Target, a nucleoside-triphosphate phosphatase from Peptostreptococcaceae: MKNIFIAGDVRIGKSTVIKKTLDLLKYNYENNFKIGGYKCCRNIIIEKHLTKYEFFLVSLRDLSSYKIIENKIINNIDNVEIFTQNFNLYSEKLNNDMKNCQLIILDEIGCAESNSYEFIDSLNKVFDSDKPVLGVLKKKNCSLINDIKKRDDLLLFEVDENNRDFIYKDIYKIILDIL
Starting binder: MTDLSDLSVDELIEVFRRARAELMEKFGPNDPQFWEASFALVQTFFDLFDAREEADDPDPRDF

Here is the predicted structure of the unmutated complex.
Amino acid sequence: MKNIFIAGDVRIGKSTVIKKTLDLLKYNYENNFKIGGYKCCRNIIIEKHLTKYEFFLVSLRDLSSYKIIENKIINNIDNVEIFTQNFNLYSEKLNNDMKNCQLIILDEIGCAESNSYEFIDSLNKVFDSDKPVLGVLKKKNCSLINDIKKRDDLLLFEVDENNRDFIYKDIYKIILDIL
Amino acid sequence: MTDLSDLSVDELIEVFRRARAELMEKFGPNDPQFWEASFALVQTFFDLFDAREEADDPDPRDF
């Protein structure tokens, strides 16, 4: 089992679990260790009568960024745009990371990418590869997330208040056994 | 030193991209020190974005 995912409520500390796992890996796996995949990053812009949320995929290998989602909130009404083409443009980075990196981070996978077919194809290739994956699944229902959860090679950890401060140690040991 | 908490997400990402470029120029891709420093840069990236998102997000959007 090499496709390791965490899920949990908003603000429970899922990215902190990934960060602490990476900290342990650095101390115990030296020399030419390359981290691939991405982190989703959010920007908030407040203008006059508009609040805008921007979401980016940031490549961990080269720090290139791809704007994937924008939500413009006007009069408390959400106006969401999904940049399917930018998910697909990013997918070439993921294809290269699968070949060139020792660990693939997918922080996070949600439902917005459900029509980004090149991106989904690259995800499935990564899952089918020999590379360990550490990712985050949003707690949402869509075919993409449900199909990932059904994989026989998936290990899913639910993060909560009771385990968030130590679960990274279990994840670390699993990854170290694969590396 | 610029206070990183004052930067937009785009500006912060560019700081990290420039730092990585400087590491590549200094060491090159065949030097173990480049990969050690790059790993440390990823660790710092997670720290800053975790702390920033936790500190100032009253209503995170779930898309």

Every structure and every effect on binding described here was computed, a reasonable guess from prediction and not a laboratory measurement.

## Mutant 1: Ala40→Gln, Glu54→Met, Asp57→Leu

For these three changes together, predicted binding to the target was steady, so the working design stayed as it was. Positions 40 and 54 sit on the binder's second helix, and 57 in the loop after it. Gln40 found no lasting partner. Met54 packed against the target's Arg11, where Glu54 had offered a backbone hydrogen bond. Asp57 had formed a salt bridge with the target's Arg42, which Leu57 only grazed. A new salt bridge from the binder's Glu36 to the target's Lys26 may have offset that lost charge pairing.

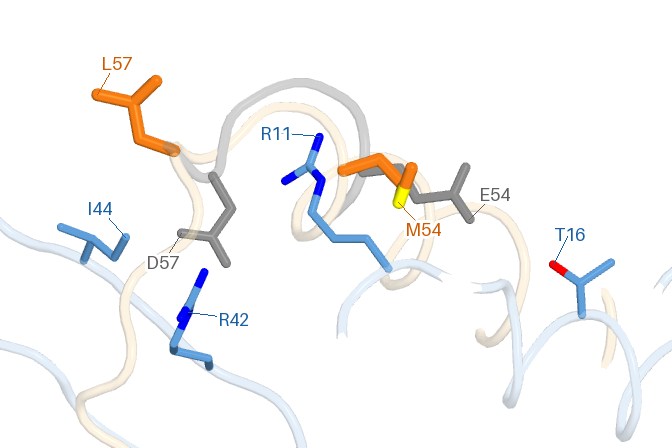
Asp57→Leu and Glu54→Met beside the target's Arg11, Thr16, Arg42 and Ile44, with old side chains gray, new ones orange and target residues blue. Dashes in these pictures mark polar contacts in a single prediction; some don't hold up in repeat predictions, and the text doesn't count them.

## Mutant 2: Glu36→Met, Asp59→Glu, Arg61→Gly

The way I see it, this trio was a predicted loss for binding, and the working design was kept. Glu36, on the second helix, had lightly touched the target's Lys26. In the closing loop, the backbone of Asp59 had hydrogen-bonded to Tyr53 of the target, while Arg61 packed on Phe55 and formed a salt bridge with Asp78. The mutant's placement was too uncertain for its new contacts to be read. Glycine has no side chain to pair with Asp78, which may have contributed, but the three changes were not separated.

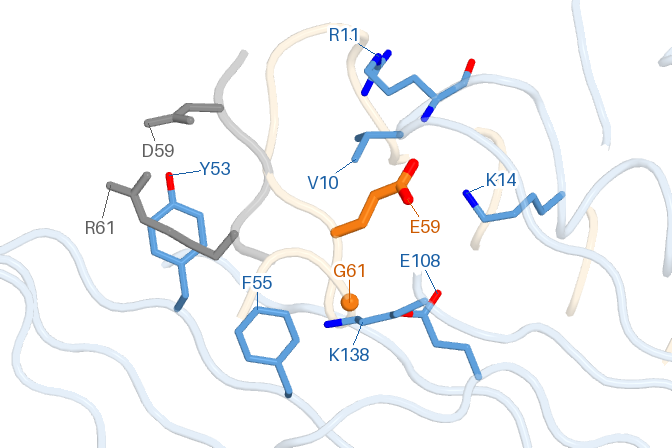
Arg61→Gly and Asp59→Glu, laid onto the earlier design's pose, near the target's Tyr53, Phe55 and Lys138.

## Mutant 3: Val9→Ala

Swapping in Val9→Ala was predicted to leave the binder a weaker binder of the target, so the change was dropped. Val9, on the first helix, had packed on the target's Asn43 and Phe56. Ala9 stayed against Asn43 and added a backbone hydrogen bond to it, but lost Phe56. The smaller side chain probably covered less of this greasy spot. A salt bridge between the binder's Asp62 and the target's Lys138 also disappeared.

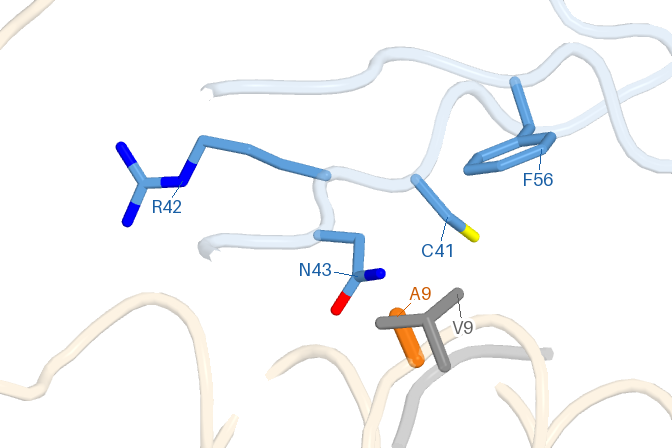
Val9→Ala beside the target's Cys41, Arg42, Asn43 and Phe56.

## Mutant 4: Pro60→Ile

Per the model, Pro60→Ile probably impaired recognition of the target, and the working design did not change. In the closing loop, Pro60 had packed on the target's Val10; Ile60 packed on Arg42 and Tyr53 instead. Those local contacts do not explain the fall. Losses on the second helix might: Trp35 gave up its hydrogen bond to the target's Asn32, and Val42 its packing on Ile35.

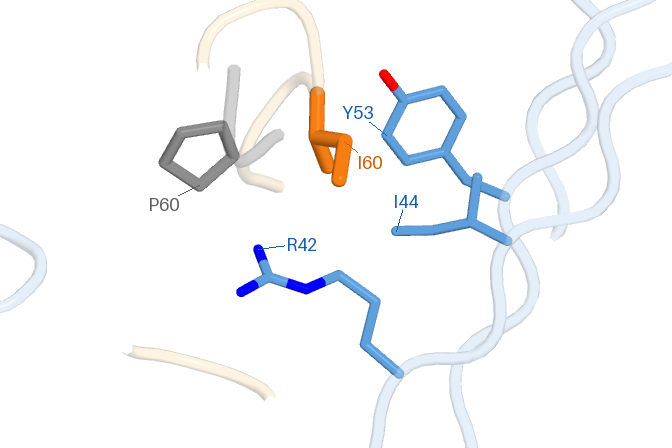
Pro60→Ile near the target's Arg42, Ile44 and Tyr53, with the old binder laid onto the new pose.

## Mutant 5: Arg20→Asn, Glu36→Ile, Asp62→Leu

Once this mutant was considered, binding was expected to decrease relative to the working design, which was retained. Arg20, on the first helix, had used its side chain to hydrogen-bond the backbone of the target's Arg61, and had packed on Asp62 and Leu63. Glu36 had only brushed Lys26. The binder's Asp62, near the chain's end, had paired with the target's Lys138. No reliable placement emerged for the mutant. An uncharged leucine could not keep the pairing with Lys138, a possible part of the loss.

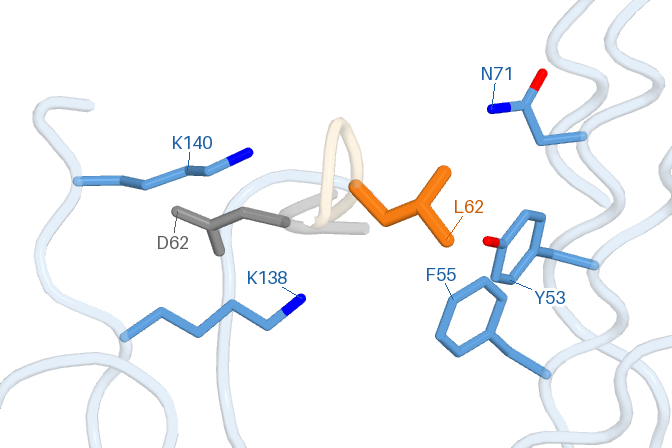
Asp62→Leu near the target's Tyr53, Phe55, Asn71, Lys138 and Lys140.

## Mutant 6: Phe46→Tyr

In terms of predicted binding, Phe46→Tyr was an improvement over the working design and became the new one. Phe46, on the second helix, had packed on the target's Ile18, Lys19, Leu22, Lys39 and Leu60. Tyr46 kept all five, reached Ser15 as well, and formed a hydrogen bond with Asp107. The likely reason is that tyrosine keeps the aromatic ring while adding a hydroxyl that can satisfy a polar neighbor.

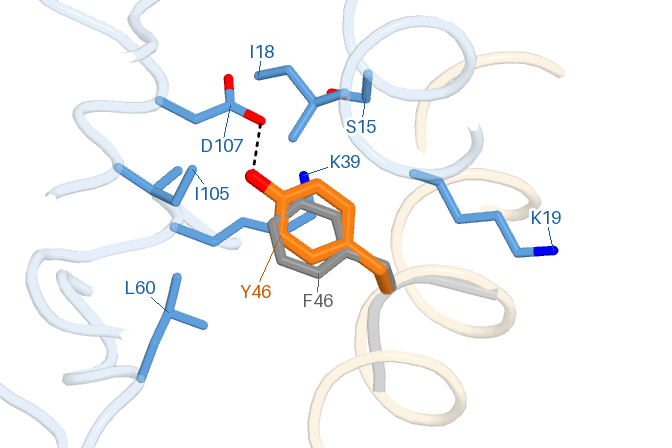
Phe46→Tyr among the target's Ser15, Ile18, Lys19, Lys39, Leu60, Ile105 and Asp107.

## Mutant 7: Phe39→Ile

For Phe39→Ile, predicted binding to the target was much lower, and the change was not carried forward. Phe39, on the second helix, had packed on the target's Leu22, Leu25, Lys26, Phe33 and Ile35. With isoleucine there, the complex could no longer be placed with confidence. Isoleucine is greasy too, so the loss probably reflects its smaller size and missing aromatic ring.

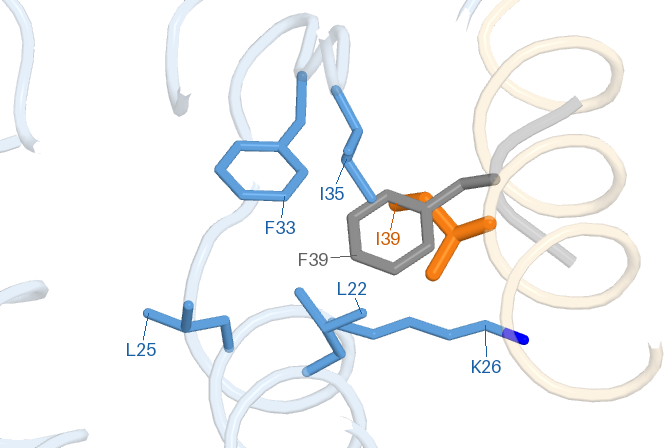
Phe39→Ile beside the target's Leu22, Leu25, Lys26, Phe33 and Ile35.

## Mutant 8: Phe39→Tyr, Pro60→Lys, Phe63→His

The way I see it, this combination was a large predicted loss for binding, and the working design stood. Tyr39 kept most of the phenylalanine's packing, and its side chain hydrogen-bonded the backbone of the target's Leu22. Lys60 held nothing steadily. His63, at the chain's end, gave up Phe55 and Ile69 of the target and merely grazed Lys140. The whole pose shifted, costing contacts on both helices. Lysine at 60 put a positive charge near the target's Arg42, which may have hurt, though no single change can be blamed.

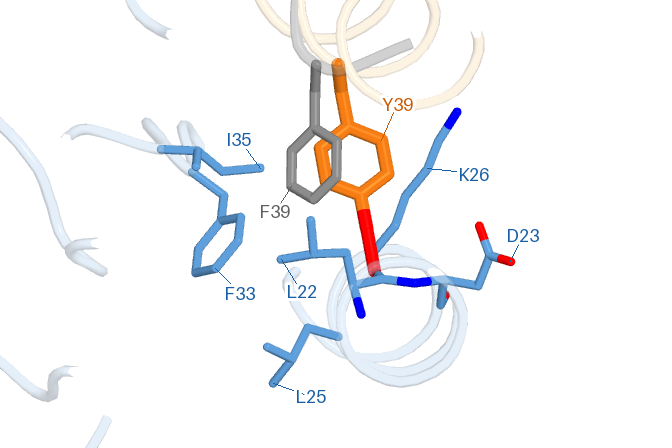
Phe39→Tyr beside the target's Leu22, Asp23, Leu25, Lys26, Phe33 and Ile35.

## Mutant 9: Phe49→Gln, Glu54→Met, Asp57→Tyr

Swapping in these three changes was predicted to leave the binder a weaker binder of the target, so none was kept. On the second helix, Phe49 had packed on the target's Cys41; Gln49 touched both Cys41 and Lys39. Met54 again traded a backbone hydrogen bond for packing on Arg11. Tyr57 made only slight contact, as Asp57 had in this working design. The changed positions do not explain the drop. Lost packing by the first helix, including Asp10 on the target's Phe56, may be part of it.

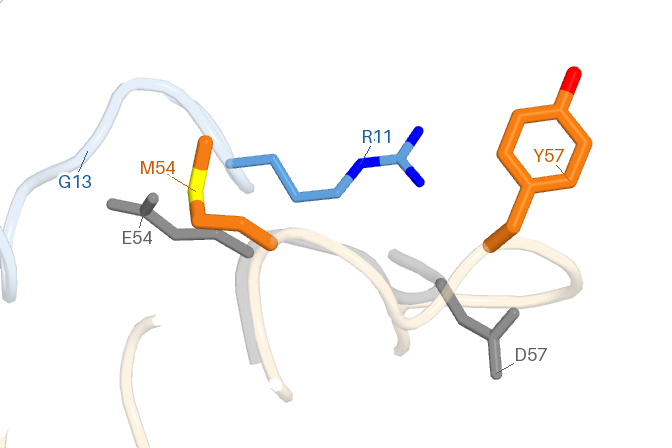
Asp57→Tyr and Glu54→Met near the target's Arg11 and Gly13, with the old binder laid onto the new pose.

## Mutant 10: Arg20→Asn, Phe27→Tyr, Phe49→Met

Per the model, this trio probably enhanced recognition of the target, and it became the working design. Asn20 kept packing on the target's Leu63 but lost the hydrogen bond to Arg61's backbone. Position 27, on the first helix, had no steady contact before or after. Met49 held Cys41 and added Lys39. Gln49 had reached the same two residues in a weaker mutant, so methionine's greasier character may suit the spot better, though the changes were not tested apart.

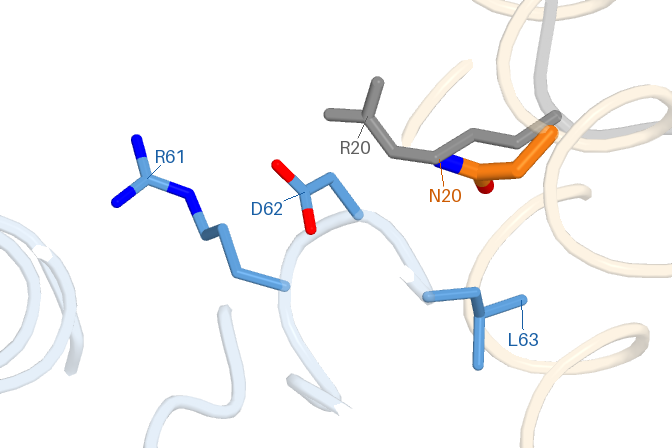
Arg20→Asn near the target's Arg61, Asp62 and Leu63.

## Mutant 11: Ile13→Leu, Glu36→Pro, Gln43→Asn

Once this mutant was considered, binding was expected to decrease greatly relative to the working design, which remained in place. Leu13, on the first helix, kept the target's Phe56 and Val58. On the second helix, Pro36 lost the salt bridge that Glu36 had made with Lys26. Gln43 had hydrogen-bonded Asp23 and the backbone of Lys19; Asn43 only skimmed that area. Asparagine's shorter side chain may account for some of the loss, but the share of each change is unknown.

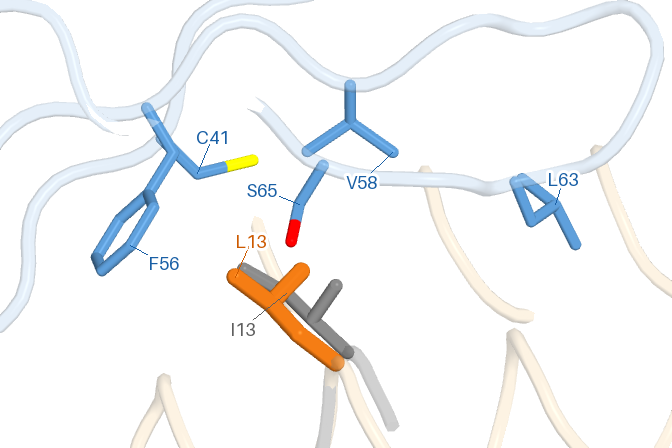
Ile13→Leu beside the target's Cys41, Phe56, Val58, Leu63 and Ser65.

## Mutant 12: Phe39→Lys, Tyr46→Asn, Arg61→Gln

In terms of predicted binding, this mutant was a long step backward from the working design, which was kept. Lys39 abandoned the target's Leu22, Lys26, Phe33 and Ile35. Asn46 lost the hydrogen bond to Asp107 and nearly all of the tyrosine's packing. Gln61 found Tyr53, Phe55 and Asn71 but gave up the salt bridge with Asp78. Losing two aromatic rings from a largely greasy surface probably mattered, although the three changes came together.

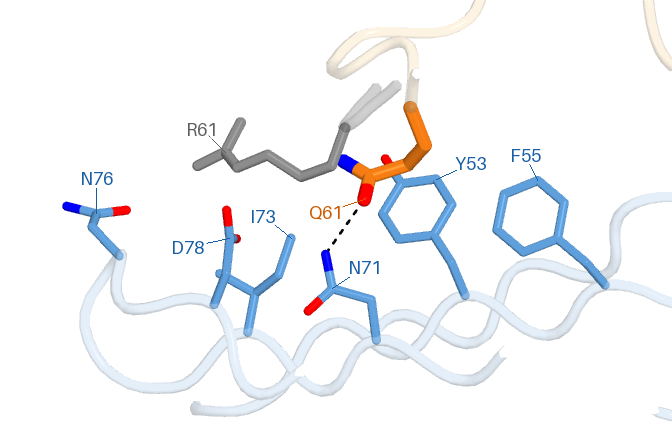
Arg61→Gln near the target's Tyr53, Phe55, Asn71, Ile73, Asn76 and Asp78.

## Mutant 13: Glu36→Leu, Phe45→Met, Phe63→Leu

For these three changes, predicted binding to the target was much lower, and the working design held. Leu36 lost the salt bridge with Lys26. Met45, on the second helix, kept the target's Val58 and Leu63 but exchanged Cys41 for Lys39. The binder's Leu63 kept Phe55, Asn71 and Val80, losing Ile69 and a backbone hydrogen bond to Lys138. An uncharged side chain at 36 cannot pair with Lys26, but the contacts hardly account for so large a drop.

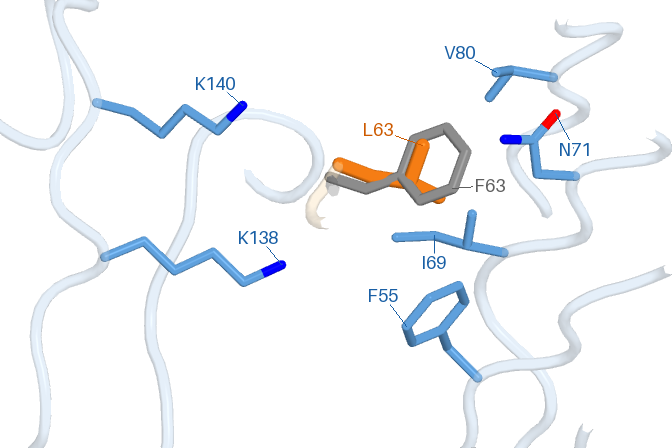
Phe63→Leu near the target's Phe55, Ile69, Asn71, Val80, Lys138 and Lys140.

## Mutant 14: Phe39→Tyr, Asp50→Glu, Glu53→Asp

The way I see it, this trio was a predicted non-event for binding, and the working design was unchanged. Tyr39 kept all the phenylalanine's packing, and its side chain hydrogen-bonded Leu22's backbone. On the same helix, Glu50 lost Asp50's salt bridge with the target's Lys39, while Asp53 gained one with Arg42. Glu36 also lost its salt bridge with Lys26. Charge pairs won and lost may roughly have cancelled.

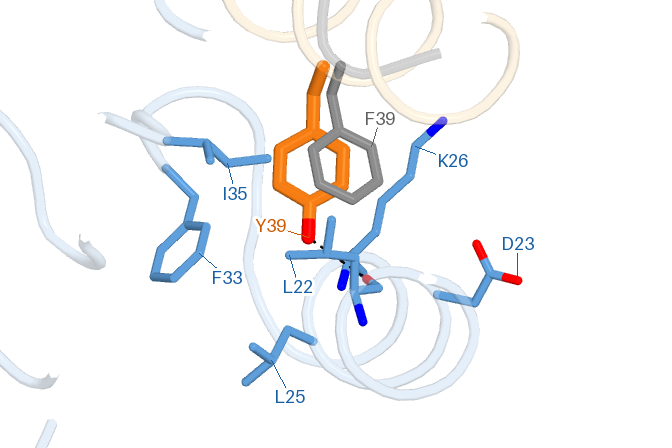
Phe39→Tyr beside the target's Leu22, Asp23, Leu25, Lys26, Phe33 and Ile35, as modelled in this mutant.

## Mutant 15: Ala40→Asp, Gln43→Leu, Phe63→His

Swapping in these three changes was predicted to leave the binder a stronger binder of the target, and they were carried forward. Asp40 formed a salt bridge with Lys26, where alanine had held nothing. Leu43 gave up the glutamine's hydrogen bonds but packed on Lys19, Leu22 and Lys26. His63 lost every steady contact of Phe63. The new opposite-charge pairing at Lys26 probably helped, though the gain cannot be assigned to one change.

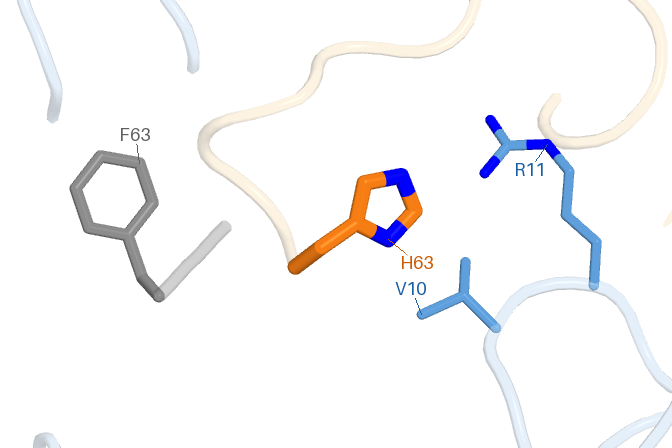
Phe63→His near the target's Val10 and Arg11, with the old binder laid onto the new pose.

## Mutant 16: Asp10→Ala, Arg17→Phe, Glu36→Arg

Per the model, this trio probably left recognition of the target intact, and the working design stayed put. On the first helix, Ala10 kept Asn43 but lost Phe56, and Phe17 packed on Leu63 and Ser64 just as Arg17 had. Arg36 kept the backbone hydrogen bond to Lys26. Removing Asp10's negative charge from near the target's Glu54 may have balanced its lost packing.

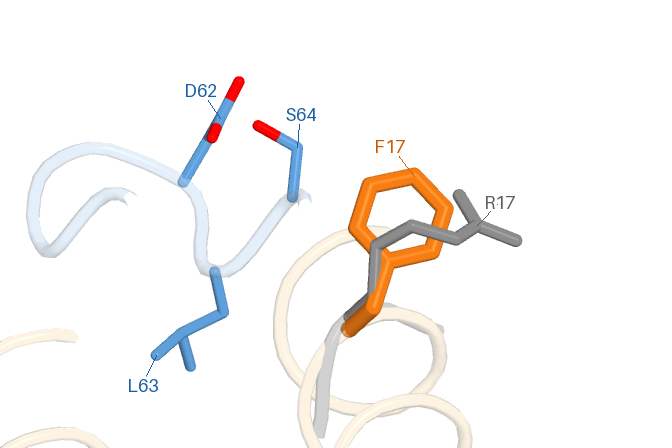
Arg17→Phe beside the target's Asp62, Leu63 and Ser64.

The best design overall was mutant 15, with seven changes from the start and far stronger predicted binding: MTDLSDLSVDELIEVFRRANAELMEKYGPNDPQFWEASFDLVLTFYDLMDAREEADDPDPRDH

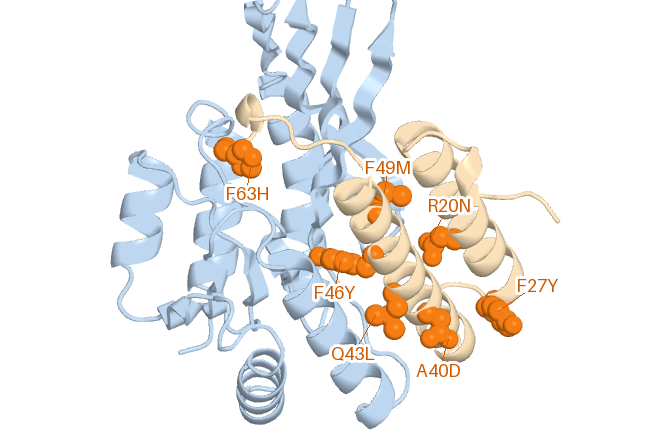
The whole final complex, with the target pale blue, the binder pale orange and the side chains that differ from the start shown as orange spheres.

## What this target wants from a binder

The predictions favor a second helix that presents aromatic and greasy side chains to the target, edged with acids. Position 39 needs a large aromatic: isoleucine alone brought a large predicted loss, lysine shared in another, and tyrosine kept the packing but had mixed results in combinations. Position 46 favors tyrosine, which joins broad packing to a hydrogen bond with Asp107. Leucine at 43 and methionine at 49 came with gains, but never alone.

Around the target's Lys26, an acid looks useful. Asp40 supplied one in the best design. Uncharged replacements for Glu36 appeared only in weaker mutants, yet arginine was tolerated there once Asp40 was present.

On the first helix, valine at 9 is favored over alanine, while positions 10 and 17 tolerated change together. In the loop, proline at 60 is favored over isoleucine. Arg61, facing Asp78, and Asp62, facing Lys138 at the start, seem worth keeping, though their replacements were tested only in groups. Position 63 is unsettled, since histidine appeared in both a much weaker mutant and the best one.

What the predictions advise against is shrinking or charging position 39, trimming the greasy contact at 9, and stripping the acids near Lys26 without a replacement.